A leucine in the middle of a run of three offered its backbone for hydrogen bonding at this site on an OmpA-like domain-containing protein from Pseudomonadaceae. Its loop also carried basic residues and lay beside a largely hydrophobic helical surface. All structures and binding effects here were model predictions, and experiments might show something different.

Target sequence: MCLITKSTTDGTLCDVKGATLTPTSEHSYLGIMKTLKTLSAVCLSLALAACASKAPEPTPPPPPPPSWAESRVEPLTVLAEKEGFEVVREGEQIRLIIPVEGNFHPKRTLLLPSGLVPISKVAKALKEDPNSQYAVIGHSDSTGEQDLNQKLSLERAQAVASILMLGGVSSKRMSLTSMGEDQPRADNSTHTGRMLNRRVEILLTPYPTRVAMAN

Starting minibinder, 93 residues: MLTRKELKKIAKKAVDKAIKKVMKEFKNTPFKNEEEKDEVYERAYERAVKEFEKAVDGDPHDIFSRAQVRAYINIQISEAIEEAIKEQKEKKK

Here is the predicted structure of the unmutated complex.
């Protein structure tokens, strides 16, 4: 009800502006208004004093700094898209997707020169970020045996992780996982879907820093 | 136990040996297609890894050191093959 500031109090201090009884007989108010004016003046003085004490006009607060993800998504996307890699932001985590097609030997888990160069560029960018940690995650399509797909996706993830480490990303900030065929991103019944499923992902998350030190 | 510097030196020797052997097999012959280029690259890499593993047999080192050395070998082989291809193209004009 604190429209005292606005309403209140007028009637109890409320202005009669809402639903006003304007046709009310004004003749009967004269005595009451004198008494109410006296009491209102005292109450109003106290309220005005409280409101008037905002002497230093606050400057608008500075905008909050960008979140961990906000400061990273655009630079990473610019880097990744030049190399044919996809970047997806998922709240406060970022997923960098490296397709197997064109980057790995078609029948092996060997990174080709066409994959080595772009992934080395990614490693240099990630090395310079002390506030991130990385999960390197291997994925396959559903073709062939499940145990073999688990092994192939692990070996591909290992190859990517090795380039990241050679480029200077600390193994203390990195983990390695293989999902085999268990996490498709597209339809395995189509050629395009299988190509999209054959991938290595680098999942970026905030690296725990000393909380007491404030970033 | 070998240091990282010693491991890289051994790996460089393995790479040089592998490249020399592979280039004898493909002297002055352009690759027919990308598949043949990929097979030559794979063969050179596998030879270098085999030579490296022989040279460090019995020396304990952790899994991340092995991964870093394999990545180093891969990069070195890639650069050597690319340079050899460029040299062949320049001779062909």
């Amino acid at each position: 009800m604190c429209l005292i500031t606005k309403s209140t109090t007028d009637g109890t201090l409320c202005d009669v502006k809402g639903a006003t009884l304007t046709p009310t007989s004004e003749h009967s108010y004269l005595g009451i208004m004198k008494t109410l004016k006296t009491l209102s003046a005292v109450c109003l003085s106290l309220a005005l004093a409280a409101c008037a004490s905002k002497a230093p006009e606050p400057t608008p607060p500075p905008p909050p700094p960008p979140s961990w993800a906000e400061s990273r998504v655009e630079p990473l996307t610019v880097l990744a898209e030049k190399e044919g890699f996809e970047v997806v932001r998922e709240g406060e985590q970022i997923r960098l997707i490296i397709p197997v097609e064109g980057n790995f030997h078609p029948k092996r888990t060997l990174l080709l020169p066409s994959g080595l160069v772009p992934i080395s560029k990614v490693a240099k960018a990630l090395k310079e970020d002390p506030n991130s940690q990385y999960a390197v995650i291997g994925h396959s399509d559903s073709t062939g045996e499940q145990d073999l797909n688990q092994k192939l996706s692990l070996e591909r993830a290992q190859a990517v992780a090795s380039i990241l480490m050679l480029g200077g990303v600390s193994s203390k900030r990195m983990s390695l996982t293989s999902m085999g065929e268990d996490q498709p991103r597209a339809d395995n019944s189509t050629h395009t879907g299988r190509m999209l499923n054959r991938r290595v992902e680098i999942l970026l998350t905030p690296y725990p820093t000393r909380v007491a030190m404030a970033n | 136990m070998l240091t990282r510097k010693e491991l890289k030196k051994i790996a460089k020797k393995a790479v040089d040996k592998a490249i020399k052997k592979v280039m004898k097999e493909f002297k002055n012959t352009p690759f027919k297609n990308e598949e043949e280029k990929d097979e030559v690259y794979e063969r050179a890499y596998e030879r270098a890894v085999k030579e490296f593993e022989k040279a460090v047999d019995g020396d304990p080192h952790d899994i991340f050191s092995r991964a870093q050395v394999r990545a180093y070998i891969n990069i070195q082989i890639s650069e050597a093959i690319e340079e050899a291809i460029k040299e062949q193209k320049e001779k062909k004009k």

Helix 2 of the binder lay along the target's loop, from His105 to Pro113. Helix 3 reached target Leu116, Ser162 and Met165, and its Asn74 hydrogen-bonded to the backbone of that middle leucine, Leu111. All replacements below were in the binder, each variant being built on and compared with the best design so far.

## Position 82

The replacement p.Glu82Ala was predicted to be helpful and was kept. Neither side chain at this helix 3 position made lasting contact with the target, so the interface did not explain the gain. Alanine's preference for helices may have contributed.

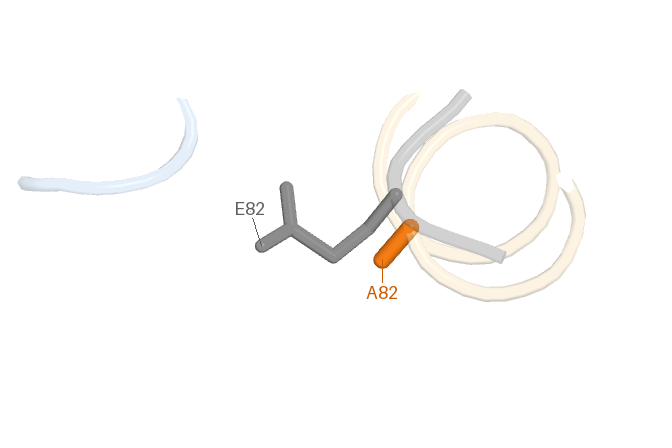
The p.Glu82Ala site, with no target residue near enough to draw; close-ups show old side chains in gray, new ones in orange and target residues in blue. The close-ups each come from a single predicted structure, whose polar contacts are dashed; the description keeps to bonds found in a majority of the models.

## Position 67

With p.Ala67Ile, the design became a far poorer predicted binder, and alanine stayed. Ala67 in helix 3 had only grazed target Ser162, whereas isoleucine packed against both Gln158 and Ser162. The added contact brought no benefit, perhaps because a rigid, β-branched hydrocarbon fitted badly against these polar residues.

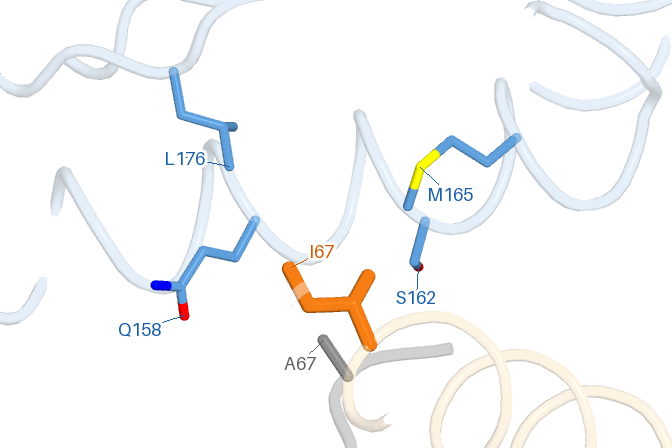
The p.Ala67Ile replacement with target Gln158, Ser162, Met165 and Leu176.

## Positions 42, 67 and 68

The variant p.Glu42Arg + p.Ala67Asn + p.Gln68Leu was a better predicted binder, and all three replacements were carried forward. In helix 3, Gln68 had merely brushed target Ser162, Met165 and Leu166, while leucine packed against them, a natural match for a mostly nonpolar patch. Asn67 touched target Gln158 and Ser162 only lightly.

In helix 2, Arg42 still lay against target His105 and Leu110, but it lost glutamate's hydrogen bond to His105 and turned a salt bridge with Arg108 into a meeting of like charges. Binder Glu39 gained a hydrogen bond to His105. Leu68 was a plausible source of the gain, though it was not tested alone.

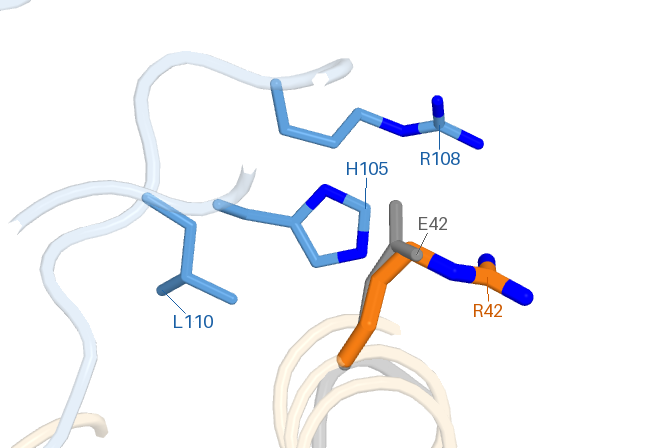
The p.Glu42Arg replacement with target His105, Arg108 and Leu110.

## Positions 41, 68 and 74

The combination p.Tyr41Ile + p.Leu68Met + p.Asn74Glu was predicted to be very harmful and was dropped. No reliable binding arrangement emerged. Previously, Tyr41 had rested on target Pro113, Leu68 on the patch around Met165, and Asn74 on Leu116 while bonding to the Leu111 backbone. Glutamate lacks asparagine's side-chain hydrogen-bond donor, which may have mattered, but any of the three changes could have been responsible.

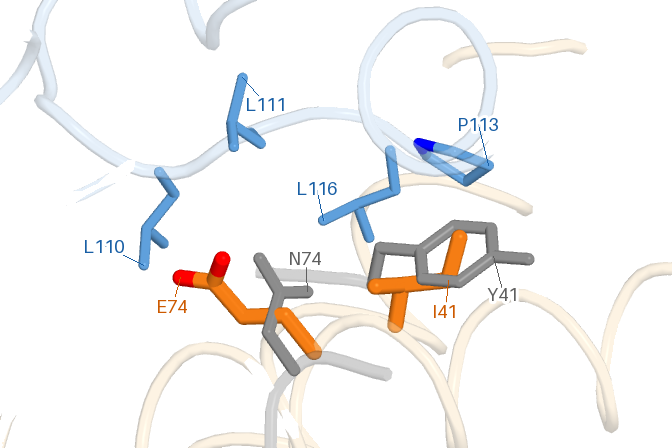
The p.Asn74Glu and p.Tyr41Ile replacements with target Leu110, Leu111, Pro113 and Leu116.

## Position 40

The replacement p.Val40Ser was predicted to be harmless, but offered no gain and was not kept. Although it sat in helix 2 next to Tyr41, neither valine nor serine engaged the target steadily.

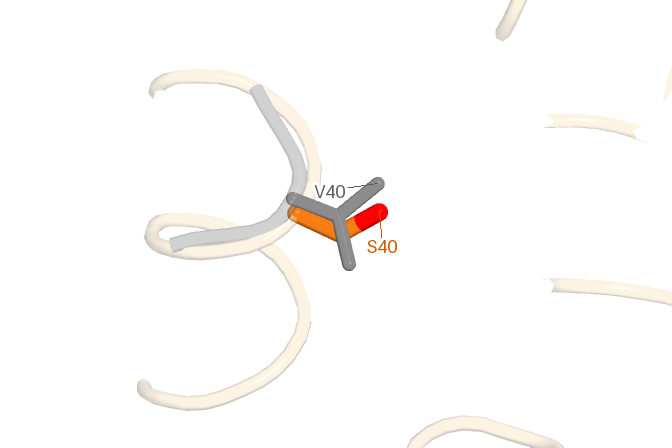
The p.Val40Ser site, with no target residue near enough to draw.

## Position 38

Predicted binding was essentially unchanged by p.Asp38Glu, and aspartate was retained. Both acids packed against target Leu112 from helix 2, suggesting that this contact could accommodate an extra methylene group.

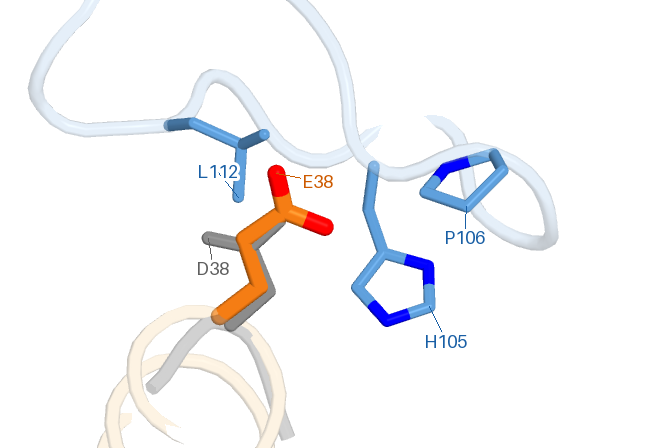
The p.Asp38Glu replacement with target His105, Pro106 and Leu112.

## Position 42

A better predicted binder resulted from p.Arg42Tyr, which joined the best design so far. Tyrosine kept the packing against target Arg108 and Leu110, though contact with His105 disappeared, as did a salt bridge from binder Glu46 to Arg108. The likely benefit was relief of charge repulsion, together with a ring suited to lying against both leucine and arginine.

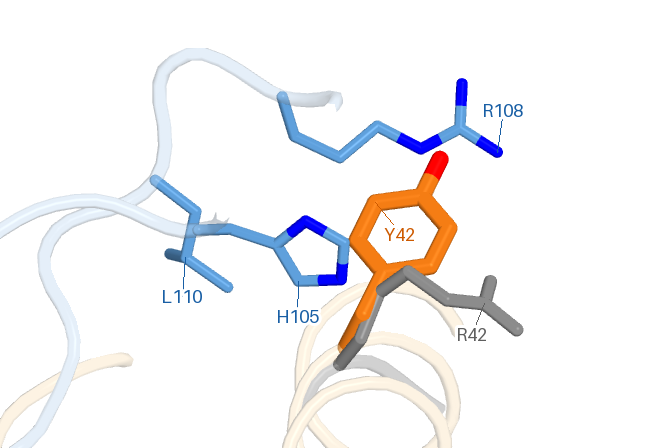
The p.Arg42Tyr replacement with target His105, Arg108 and Leu110.

## Positions 39, 67 and 71

The variant p.Glu39Lys + p.Asn67Ser + p.Ala71Tyr was a much poorer predicted binder and was set aside. The complex could not be modelled with confidence. Glu39 had hydrogen-bonded to target His105, Asn67 had skimmed Gln158 and Ser162, and Ala71 had sat against Ser162 and Leu166. Tyrosine may have overfilled alanine's space, and lysine may have been repelled by the basic loop, but these effects were not separated.

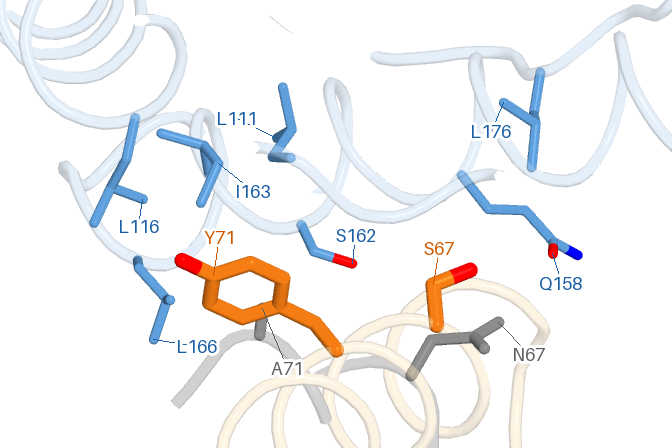
The p.Ala71Tyr and p.Asn67Ser replacements with target residues including Leu111, Gln158, Ser162, Ile163 and Leu166.

## Positions 38, 39 and 78

Together, p.Asp38Glu + p.Glu39Lys + p.Ser78Gly were predicted to be severely harmful, and none was kept. Position 38 lost its contact with target Leu112, position 39 its hydrogen bond to His105, and position 78 its packing on Pro113. Binder Ala71 also parted from target Leu166. Since Glu38 alone had been tolerated, suspicion fell on the charge reversal beside the basic loop, on glycine loosening helix 3, or on both.

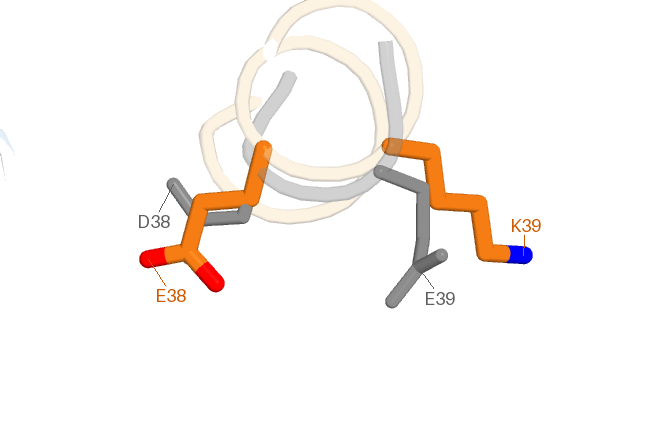
The p.Asp38Glu and p.Glu39Lys replacements, with the old binder laid onto the new pose and no target residue near enough to draw.

## Positions 71, 74 and 75

The design carrying p.Ala71Val + p.Asn74Glu + p.Ile75Leu was a far poorer predicted binder and went no further. It had no dependable placement on the target. These helix 3 positions had contacted target Ser162 and Leu166 through Ala71, Leu111 and Leu116 through Asn74, and Ile163 through Ile75. Losing the backbone hydrogen bond was again a possible cause, as was reshaping the closely packed side chains around it.

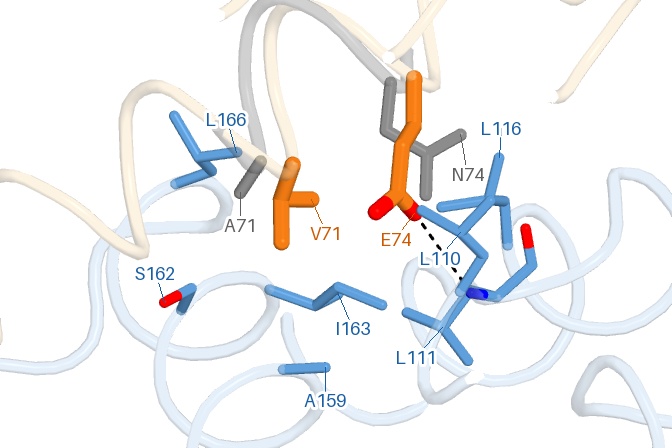
The p.Ala71Val and p.Asn74Glu replacements with target residues including Leu111, Leu116, Ser162, Ile163 and Leu166.

## Positions 4, 57 and 81

The set p.Arg4Lys + p.Asp57Gly + p.Ile81Leu was predicted to be helpful and became part of the best design so far. The positions lay in helix 1, a loop and helix 3, respectively, with no persistent target contact before or after. Elsewhere, binder Glu35 gained a salt bridge with target Lys107 and Asn67 settled against Gln158, while Ala71 lost contact with Leu166. The effect was presumably indirect and could not be assigned to one replacement.

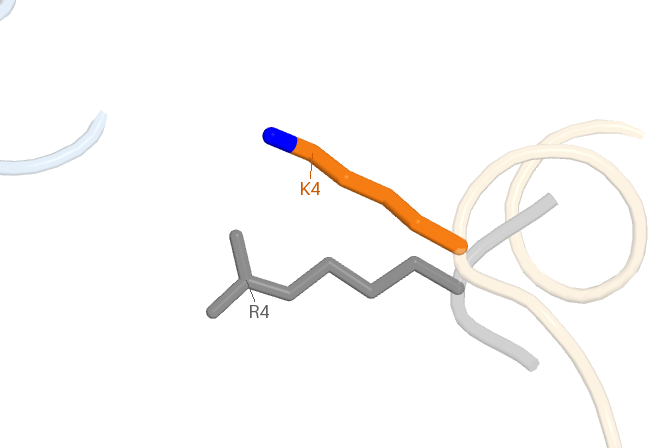
The p.Arg4Lys site, with no target residue near enough to draw.

## Positions 35, 41 and 78

The variant p.Glu35Trp + p.Tyr41Phe + p.Ser78Arg was predicted to be strongly harmful and was discarded. Tryptophan gave up the salt bridge with target Lys107 and found no steady partner. Tyr41 had spanned target Leu110, Leu112 and Pro113, but phenylalanine retained only Leu110. Arg78 kept serine's contact with Pro113 and also reached Leu116.

Binder Asp38 lost its backbone hydrogen bond with target His105 and its packing on Pro106, Asn74 left Leu116, and Phe64 picked up Leu176. This pattern suggested that the binder had shifted and loosened its hold on the loop, with no single replacement clearly at fault.

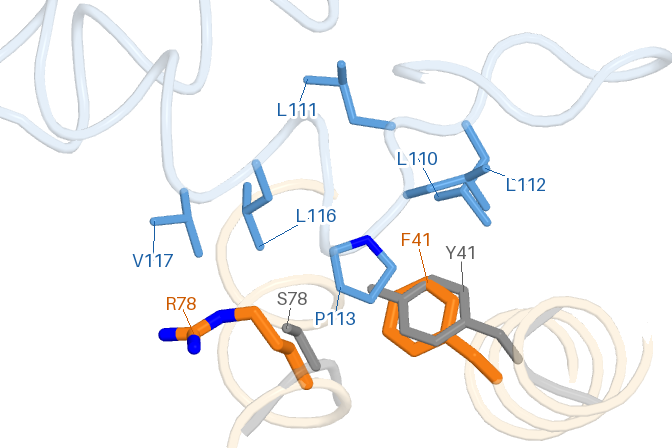
The p.Tyr41Phe and p.Ser78Arg replacements with target residues including Leu110, Leu112, Pro113 and Leu116.

## Position 91

The change p.Lys91Ala was predicted to be harmless and was not adopted. Near the end of helix 3, neither residue had a stable target partner, consistent with the lack of effect.

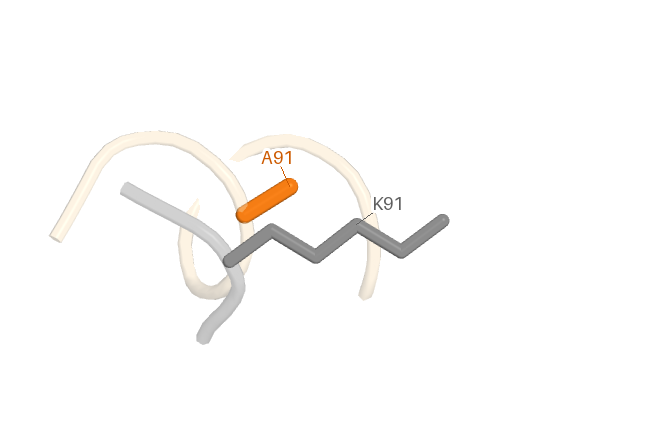
The p.Lys91Ala site, with no target residue near enough to draw.

## Position 67, glycine

With p.Asn67Gly, the design was about as good a predicted binder as before, so asparagine remained. Packing on target Gln158 gave way to a backbone hydrogen bond with Ser162, and binder Ile75 gained contact with target Leu116. These gains may have offset the lost side chain.

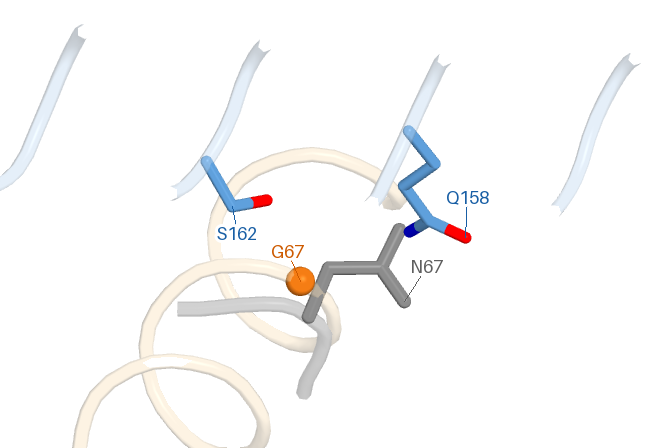
The p.Asn67Gly replacement with target Gln158 and Ser162.

## Position 67, histidine

The replacement p.Asn67His was likewise predicted to be harmless and was not carried forward. Histidine packed on target Gln158 as asparagine had. Tolerance of this flat, polar ring suggested that isoleucine's earlier difficulty lay in branching or hydrophobicity more than size, although the surrounding binder had since changed.

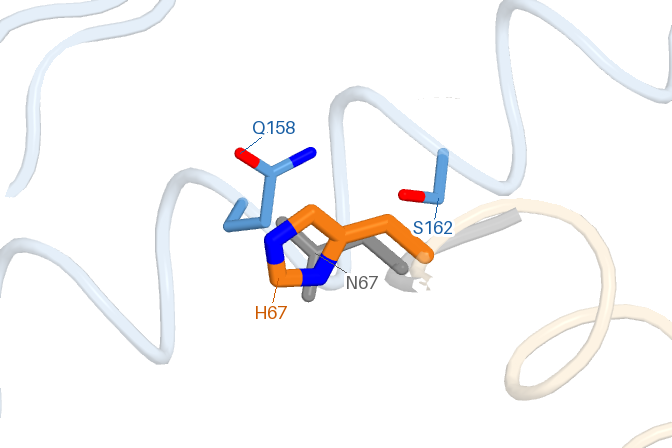
The p.Asn67His replacement with target Gln158 and Ser162.

## Positions 28, 61 and 91

The combination p.Asn28Ser + p.His61Asn + p.Lys91Ala left predicted binding about the same and was not retained. The two loop positions and the helix 3 position lacked regular target contacts in either form. Binder Phe64 gained contact with target Ser171, without evident benefit.

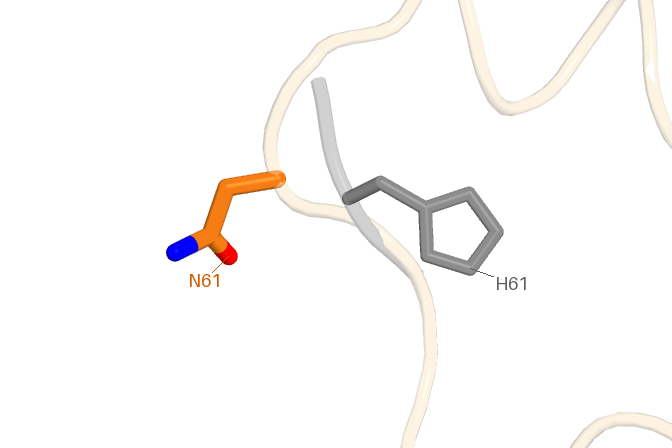
The p.His61Asn site, with no target residue near enough to draw.

## Positions 42, 64 and 74

A much poorer predicted binder came from p.Tyr42Glu + p.Phe64Met + p.Asn74Phe, which was dropped. No trustworthy binding mode was found. The variant removed the rings that had packed on target Arg108 and Leu110 (Tyr42) and on Met165 (Phe64). It also replaced the amide bonded to the Leu111 backbone with a bulky side chain unable to make that bond. Glu42 had been compatible with a modelled complex at the start, which pointed toward the other two changes without distinguishing them.

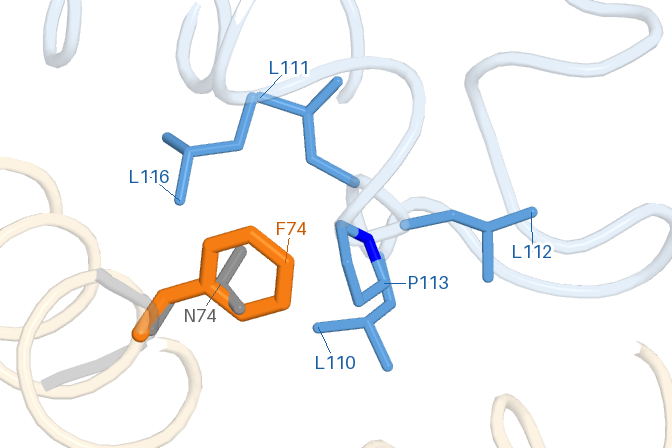
The p.Asn74Phe replacement with target Leu110, Leu111, Leu112, Pro113 and Leu116.

## The resulting design

The best design overall carried p.Arg4Lys + p.Glu42Tyr + p.Asp57Gly + p.Ala67Asn + p.Gln68Leu + p.Ile81Leu + p.Glu82Ala. It was a far better predicted binder than the starting design, with a confidently modelled interface.

Final sequence: MLTKKELKKIAKKAVDKAIKKVMKEFKNTPFKNEEEKDEVYYRAYERAVKEFEKAVGGDPHDIFSRNLVRAYINIQISEALAEAIKEQKEKKK

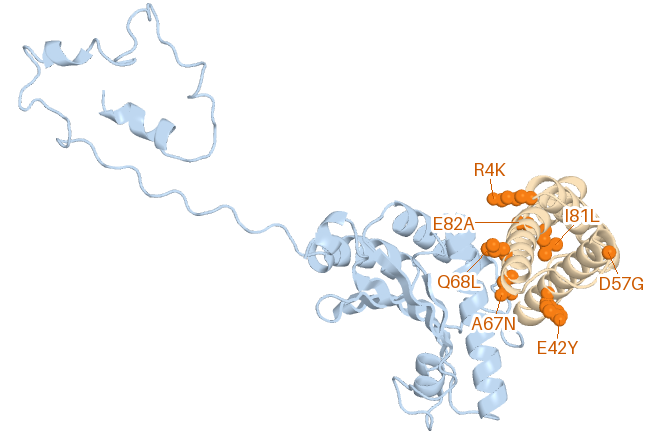
The final complex, with the target in pale blue, the binder in pale orange and side chains that differ from the start as orange spheres.

## What the predictions favored

Along the target's loop, the predictions favored aromatic packing flanked by acids. Binder Tyr41, Tyr42 and Tyr45 shared target Leu110, with Tyr41 extending to Leu112 and Pro113, and Tyr42 to Arg108. Binder Glu35 and Glu39 paired with target Lys107 and Arg108, respectively, while position 38, against Leu112, accepted either acid. Positive charge at 39 or 42 looked best avoided, although only position 42 was tested alone.

On helix 3, the favored arrangement placed hydrophobic Phe64 and Leu68 on target Met165 and Ile75 on Ile163, with small Ala71 against Ser162 and Ser78 against Pro113. Asn74 supplied the hydrogen bond to the Leu111 backbone. Every variant that replaced Asn74, enlarged Ala71, or altered Tyr41 or Ser78 was a far poorer predicted binder. Each also carried other changes, so the case for preserving these residues was suggestive only. Position 67, facing target Gln158 and Ser162, accepted asparagine, histidine or glycine, and the predictions argued against isoleucine there.